Scientist: The binder, an antibody Fv, covers a patch of short helices and loops, largely hydrophobic with some acidic side chains, on a carrier domain-containing protein from Vibrio.

The target sequence is: MNIEQFIIDKLCIDKSEINERKLTRFFDEIDSFAFIDLIAQVENQFNIFVDLMDITFDQKASVNEVIEWFTQYAEN

The starting Fv is: VH: EVKLVESGGGLVQPGGSLRLACATSGFTFSDYYMSWVRQPPGKALEWLGFIRNKANSYTTEYSASVKGRFTISRDNSQSSLYLQMNTLRAEDSATYYCARVGDGYTLYFDYWGQGTLVTVSA VL: DIVMTQSPSSLAVSAGEKVTMNCKSSQSLYFAPLNKNLVAWYQQKPGQSPKLLIYWASTRASGVPDRFTGSGSGTDFALTISSVQAEDLAVYYCKQSVRGITFGGGTKLEIK

Computed backbone of the complex, before any changes:
Amino acid sequence: MNIEQFIIDKLCIDKSEINERKLTRFFDEIDSFAFIDLIAQVENQFNIFVDLMDITFDQKASVNEVIEWFTQYAEN
Amino acid sequence: EVKLVESGGGLVQPGGSLRLACATSGFTFSDYYMSWVRQPPGKALEWLGFIRNKANSYTTEYSASVKGRFTISRDNSQSSLYLQMNTLRAEDSATYYCARVGDGYTLYFDYWGQGTLVTVSA
Amino acid sequence: DIVMTQSPSSLAVSAGEKVTMNCKSSQSLYFAPLNKNLVAWYQQKPGQSPKLLIYWASTRASGVPDRFTGSGSGTDFALTISSVQAEDLAVYYCKQSVRGITFGGGTKLEIK
Repeated sequence: MNIEQFIIDKLCIDKSEINERKLTRFFDEIDSFAFIDLIAQVENQFNIFVDLMDITFDQKASVNEVIEWFTQYAEN
Repeated sequence: EVKLVESGGGLVQPGGSLRLACATSGFTFSDYYMSWVRQPPGKALEWLGFIRNKANSYTTEYSASVKGRFTISRDNSQSSLYLQMNTLRAEDSATYYCARVGDGYTLYFDYWGQGTLVTVSA
Repeated sequence: DIVMTQSPSSLAVSAGEKVTMNCKSSQSLYFAPLNKNLVAWYQQKPGQSPKLLIYWASTRASGVPDRFTGSGSGTDFALTISSVQAEDLAVYYCKQSVRGITFGGGTKLEIK
């Protein structure tokens, strides 16, 4: 399972809405507590460590931008 | 003016249960996350959990220390927050505060009740 | 788990003096998506419930006198009272909300 599909599943985005919901603001979909939970789940699923200081996106980031960040982060 | 008033504290035996309530007024209750925080006598504050607002479907989060034993709920028609505490232990003895969460992104507690004392006698 | 360590555990000063108390975290409290350090300070006077003083490390809550100043970033934070008054007798708690929610052990301020 790749990180994109994992995050889409954790955000409970319906298959028919994926392309539309990827353009929405990520922090309109979840709050900061839920975001930290998502990070912990990604860390466990993909056996990586996410340093919060490495995050480059802000609160205006789209869902797609956040997914891309995690995808690139995990490849290193 | 924002007011939070806890009730339901008292003396309970180990293994027992207790239900705390927090009556609120002076704000649109359903718009806010609400939280429970406790303080054992002479000790530091400890966060217990929160319940989200209407926009986030009233979902809950718990600290590891109480998850599975404590349940947070709300009655938005009565502007009231609840804490159901099961399987109580001596270390659960504390003053229990309800608090309003200022926002869901930074999770600071902008208003607090006066607290209600729970004593679990060993 | 983020540990919050406050120092000193207690101090006593005369009215009008400046005091600084410290809060150190085991991990950075900078939350990049909000460009904020997610630290709050609470005041608890004897026999009373806590009261919010500072959030986002340095933002004063409504109604808090400007003698209270929050500062710091990353892992090191401070609360400064520029001219202590008798009513400032309290225990002061810092709190993080980056990973979970954790309070420090408190700093007790006494007025001589």

Where do they meet?

Colleague: Numbering runs sequentially along each chain, with H: for heavy, L: for light and no prefix for the target. The heavy chain surrounds Asp31, Ser32 and Phe33, while CDR-L1 lies across Phe27, Phe35, Met53, Ile55 and the loop running to Gln59. Every structure and outcome here is computed, and nothing is measured in a lab. Each candidate is compared with the parent sequence, the best design so far.

Scientist: What does H:Y33K/H:R52E/L:F31H do?

Colleague: It ranks far worse, with no reliable placement on the target. In the parent sequence, H:Tyr33 hydrogen-bonds to Asp31, H:Arg52 forms a salt bridge with it, and L:Phe31 rests against Ser32 and Phe35. Glutamate facing aspartate could repel, though any of these substitutions may contribute.

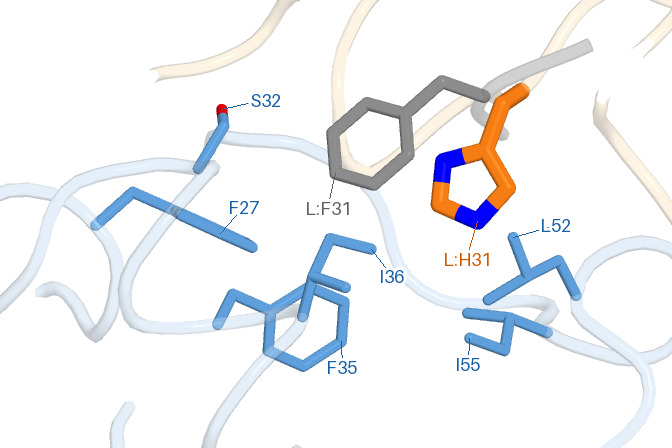
L:F31H near Ser32 and Phe35, with the old side chain gray, the new one orange and target residues blue. Only one of the repeated predictions is pictured each time, with dashes for its possible hydrogen bonds; the text follows the consensus of the predictions, so the two can differ.

Scientist: And H:Y105R/H:L107T/L:A32S?

Colleague: Predicted binding is reduced, and the pose is uncertain. In the parent sequence, H:Tyr105 in CDR-H3 lies against Phe27 and Asp31, H:Leu107 against Phe33, and L:Ala32 against Ile55. All the replacements are more polar, which may suit this greasy surface less well.

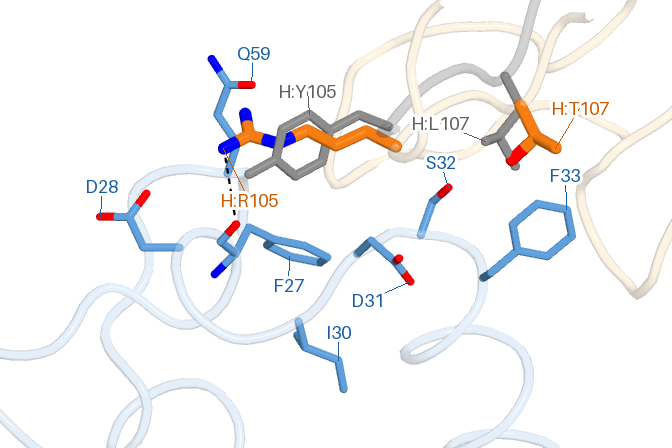
H:Y105R/H:L107T near Phe27, Asp31, Ser32 and Phe33.

Scientist: How about H:F50Q/L:A32Y/L:P33L?

Colleague: That is a much poorer predicted binder, without a dependable pose. It removes the ring of H:Phe50, in CDR-H2, from beside Phe33 and enlarges L:Ala32. It also replaces L:Pro33, which nestles among Phe27, Ile55 and Asp58 and shares a backbone hydrogen bond with Gln59. Proline's rigidity may help shape that loop.

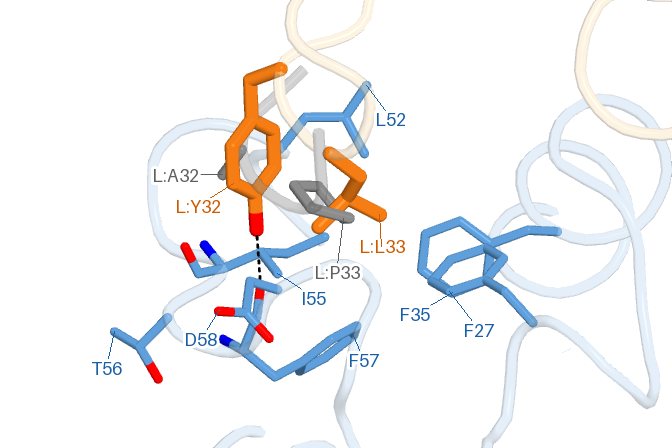
L:P33L/L:A32Y near Phe27, Ile55 and Asp58.

Scientist: What about aromatic replacements, H:F50W/H:R52Y/L:P33Y?

Colleague: The candidate scores far below the parent sequence and cannot be placed with confidence. Tyrosine lacks the charge H:Arg52 offers Asp31, and larger rings may crowd the spaces that H:Phe50 and L:Pro33 fill.

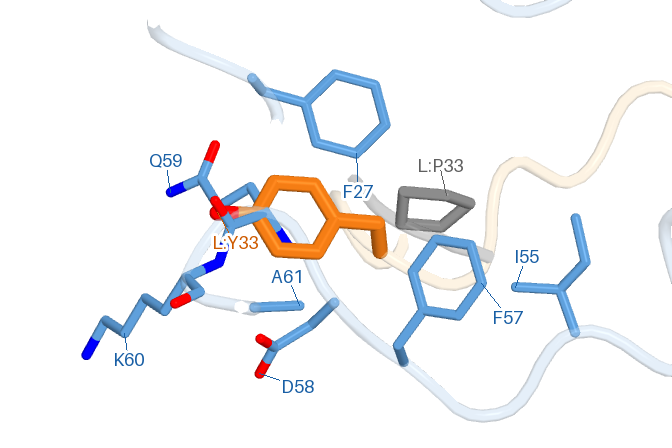
L:P33Y laid onto the earlier design's pose, near Phe27, Ile55 and Gln59.

Scientist: What comes of H:L107F/L:K36E/L:V98F?

Colleague: Predicted binding is improved, and this becomes the parent sequence. H:Phe107 keeps the contact with Phe33 and also reaches Asp31. In CDR-L3, L:Val98 only grazes Ile36 and Leu52, whereas L:Phe98 settles against Leu52. Nearby, H:Gly104 gains a backbone-to-backbone hydrogen bond with Ser32, and H:Tyr105 leaves Asp31. Fuller hydrophobic packing plausibly helps, since L:36 makes no lasting contact as either residue.

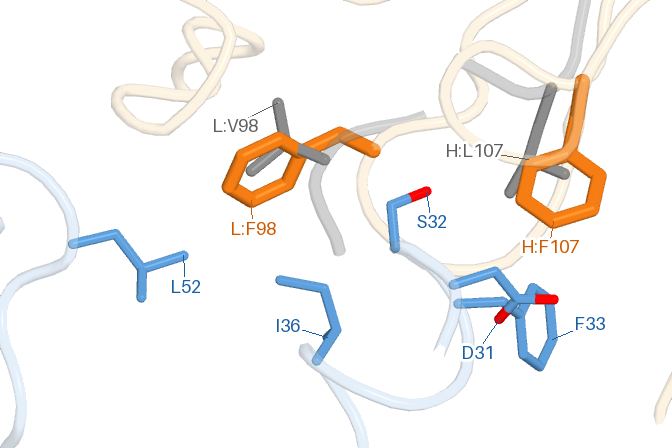
H:L107F/L:V98F near Asp31, Phe33 and Leu52.

Scientist: Next, H:V101L/L:W56V/L:T59K?

Colleague: It ranks far worse, leaving the binding mode unresolved. None of these positions, in CDR-H3 and CDR-L2, steadily touches the target in the parent sequence, so contacts do not explain it. An indirect effect on loop shape is possible.

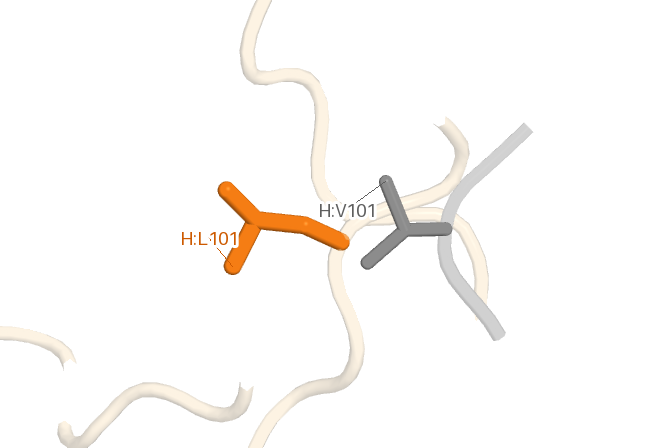
H:V101L, with no target residue close enough to be drawn.

Scientist: And H:Y33H/H:G104N/L:P33M?

Colleague: Predicted binding is sharply reduced. H:His33 loses the tyrosine's hydrogen bond and only brushes Asp31. H:Asn104 lacks the glycine's bonds to Ser32, although H:Tyr105 gains one through its backbone. L:Met33 keeps Phe27, Ile55 and Gln59 and trades Asp58 for Phe35 and Phe57. That extra hydrophobic contact apparently cannot offset the other changes.

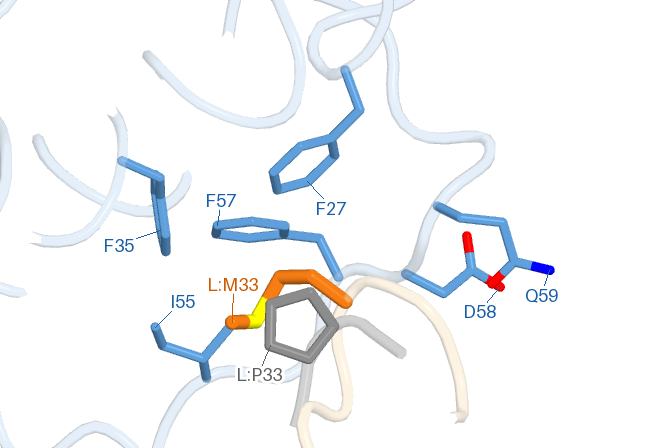
L:P33M among Phe27, Phe35, Ile55 and Phe57.

Scientist: How does H:Y105R/L:F31W fare?

Colleague: It scores below the parent sequence. L:Trp31 keeps the phenylalanine's contacts, which now include Phe27, and adds Ile36. H:Arg105 retains the backbone bond to Ser32 but gives up the tyrosine's packing and hydrogen bond with Phe27, and H:Gly104 lets go of Ser32. Either bulky replacement could be responsible.

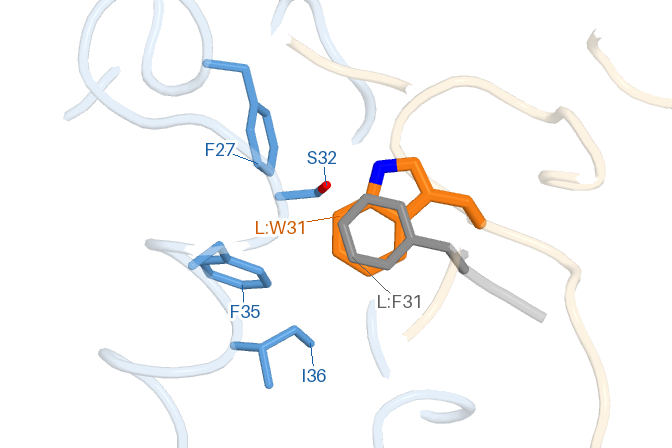
L:F31W beside Phe27, Ser32, Phe35 and Ile36.

Scientist: What about H:Y105S/L:L34T/L:R99W?

Colleague: This is a far poorer predicted binder, with no trustworthy pose. Besides shrinking H:Tyr105, it shortens L:Leu34, which leans on Gln59, and puts a broad ring where L:Arg99 meets Ile36. Their effects cannot be separated.

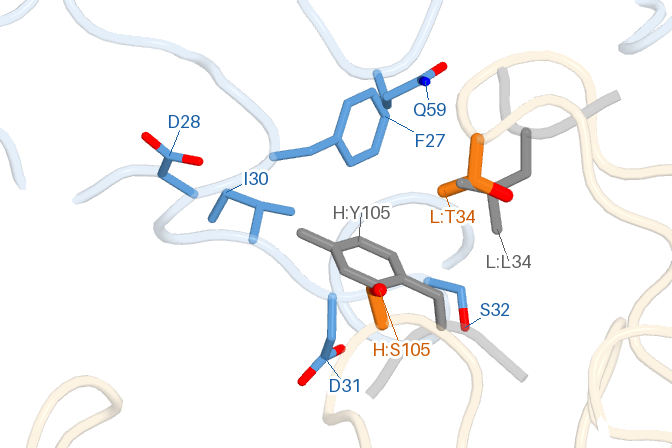
H:Y105S/L:L34T near Phe27, Ser32 and Gln59.

Scientist: And H:Y33F/H:G104A/L:G100Y?

Colleague: It ranks much worse, even though L:Tyr100 presses on Phe33, which the glycine hardly reaches. H:Phe33 still lies against the target's Asp31 but has no hydroxyl to bond with it. H:Ala104, like asparagine earlier, loses the bonds to Ser32, so this spot may have little room for a side chain.

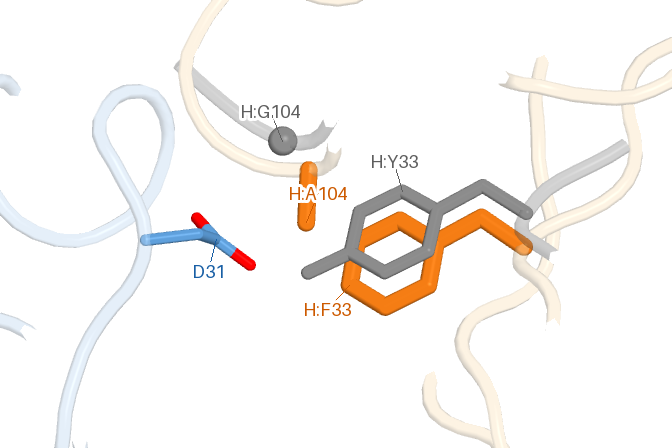
H:G104A/H:Y33F beside Asp31.

Scientist: What happens with H:R52F/L:Y30F/L:P33E?

Colleague: Predicted binding is greatly reduced, and no clear pose emerges. Asp31 loses its positive partner, and glutamate brings a charge to the proline's mostly hydrophobic niche near Asp58. Removing the hydroxyl from L:Tyr30, which contacts Met53, looks milder chemically.

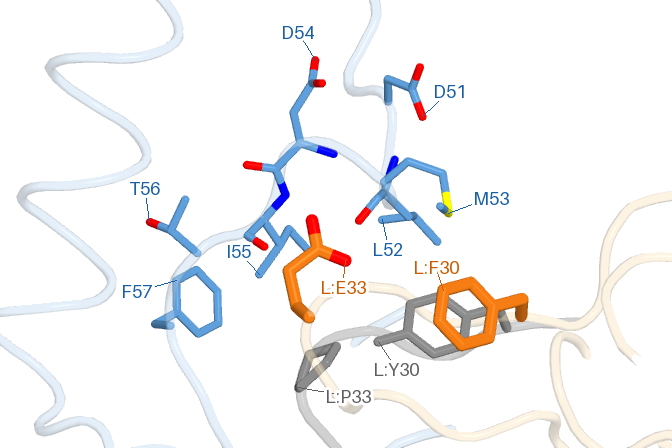
L:P33E/L:Y30F laid onto the earlier design's pose, near Met53, Ile55 and Phe57.

Scientist: And H:F50N/H:R52H/L:Y30F?

Colleague: It scores far below the parent sequence, again with an uncertain placement. Histidine is shorter than arginine and mostly neutral, so it is a doubtful partner for Asp31. Asparagine offers Phe33 little of the nonpolar surface that H:Phe50 does.

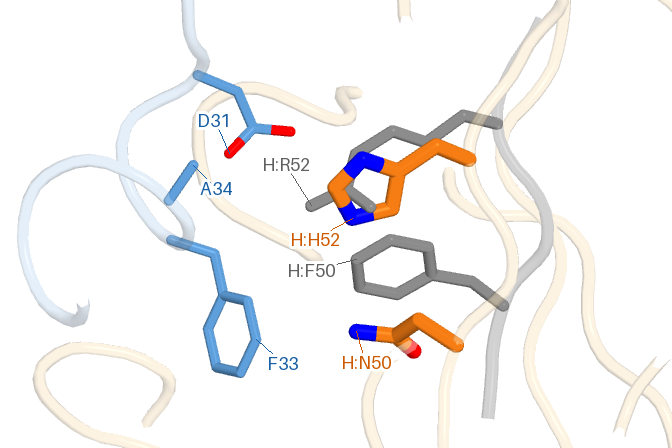
H:R52H/H:F50N near Asp31 and Phe33.

Scientist: What does H:Y105G/L:W56V give?

Colleague: A better predicted binder, which becomes the parent sequence. H:Gly105 keeps the backbone bond to Ser32, but its Phe27 contacts disappear, as do the bonds from H:Gly104 to Ser32. L:56 makes no steady contact before or after. The contacts do not explain the gain, but they show that those lost interactions are dispensable here. L:W56V also appears in a far worse candidate earlier, so the accompanying substitutions matter.

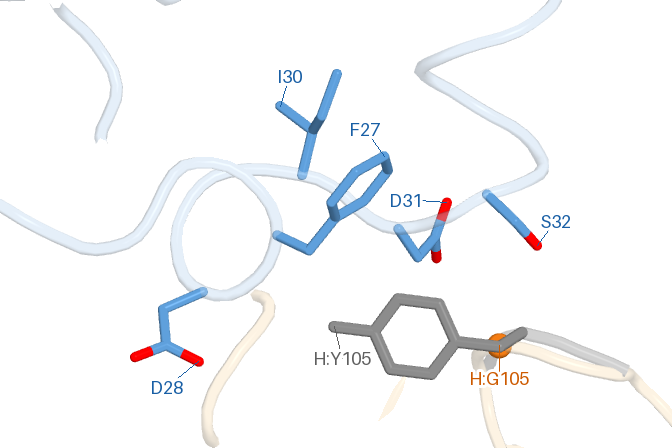
H:Y105G near Phe27, Asp31 and Ser32.

Scientist: How about L:A32S/L:N37L/L:V39T, all in CDR-L1?

Colleague: Predicted binding is essentially unchanged, so the parent sequence stays. L:Ser32 exchanges the alanine's contact with Ile55 for a hydrogen bond to the backbone of Leu52. L:Phe98 picks up Ile36, while L:Pro33 loses Asp58, and these trades may cancel. The other substituted positions make no lasting target contact.

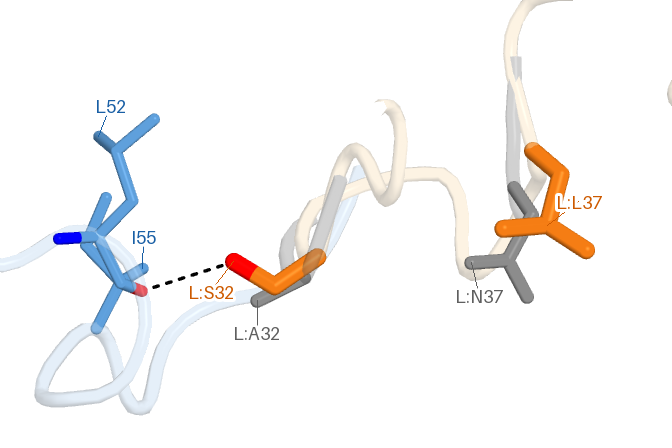
L:A32S/L:N37L near Leu52 and Ile55.

Scientist: And H:T106I/H:F107L?

Colleague: That ranks worse. H:Leu107 still meets Phe33 but no longer reaches Asp31, and H:Ile106 merely skims Ser32, where the threonine has no steady contact. This fits a preference for phenylalanine at H:107, although the isoleucine could share the blame.

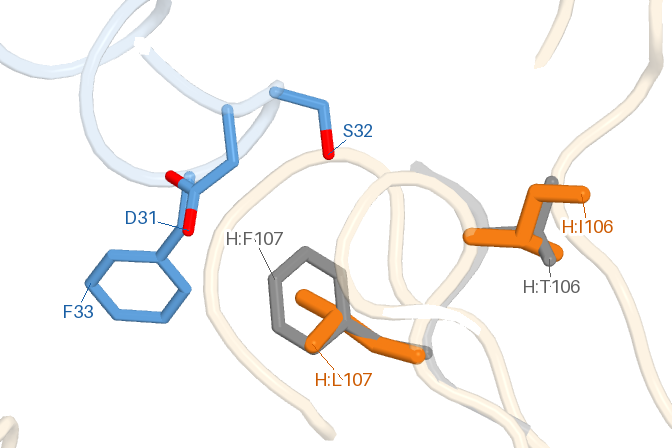
H:F107L/H:T106I near Asp31, Ser32 and Phe33.

Scientist: What about H:G105T/L:A32I/L:F98L?

Colleague: It scores above the parent sequence and is carried forward. L:Ile32 touches Met53 as well as Ile55, extending the alanine's hydrophobic contact. H:Thr105 preserves the backbone bond to Ser32, and L:Leu98 still sits against Leu52. Elsewhere, L:Arg99 leaves Ile36, and the framework residue H:Glu61 is no longer close to the like-charged Asp37. Better packing and less repulsion may both help, but no substitution is tested alone.

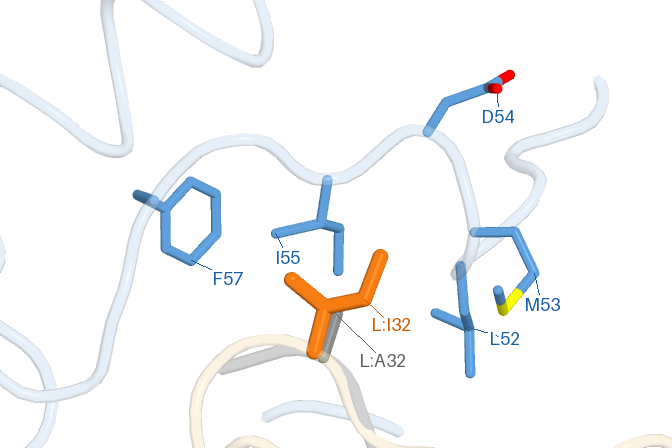
L:A32I near Met53 and Ile55.

Scientist: Which design is best overall?

Colleague: That last candidate, which ranks far better than the start and has a confidently predicted interface. Relative to the start, it carries H:Y105T/H:L107F/L:A32I/L:K36E/L:W56V/L:V98L.

Its sequence is: VH: EVKLVESGGGLVQPGGSLRLACATSGFTFSDYYMSWVRQPPGKALEWLGFIRNKANSYTTEYSASVKGRFTISRDNSQSSLYLQMNTLRAEDSATYYCARVGDGTTFYFDYWGQGTLVTVSA VL: DIVMTQSPSSLAVSAGEKVTMNCKSSQSLYFIPLNENLVAWYQQKPGQSPKLLIYVASTRASGVPDRFTGSGSGTDFALTISSVQAEDLAVYYCKQSLRGITFGGGTKLEIK

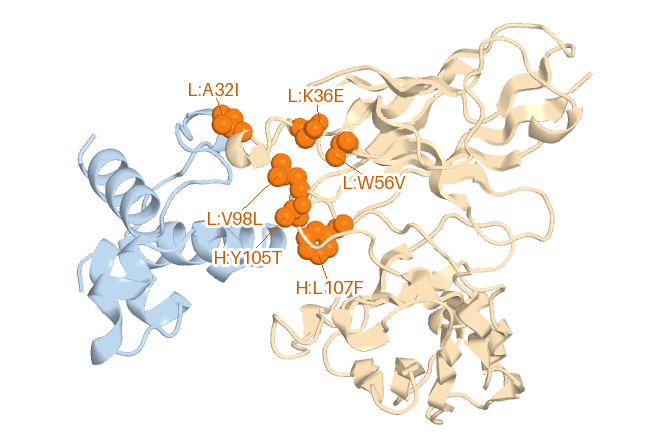
The whole final complex, with the target pale blue, the binder pale orange and side chains that differ from the start as orange spheres.

Scientist: So what does this target want from a binder?

Colleague: The predictions favor a hydrogen-bond donor and a positive charge at Asp31, supplied by H:Tyr33 and H:Arg52. They favor aromatic rings around Phe33, from H:Trp47, H:Phe50 and H:Phe107. Ser32 takes a backbone bond from H:105, where glycine and threonine appear in improved candidates, and arginine and serine in poorer ones.

On the light chain, they favor a largely hydrophobic face: L:Tyr30 at Met53, L:Phe31 at Phe35, L:Ile32 at Met53 and Ile55, L:Leu34 at Gln59, and leucine or phenylalanine at L:98 against Leu52. L:Pro33 sits in the middle, against Phe27, Ile55 and Phe57, with its backbone bonded to Gln59.

They argue against replacing H:Tyr33, H:Phe50, H:Arg52, H:Gly104 or L:Pro33. Every candidate that does so ranks far worse, though always with other substitutions alongside.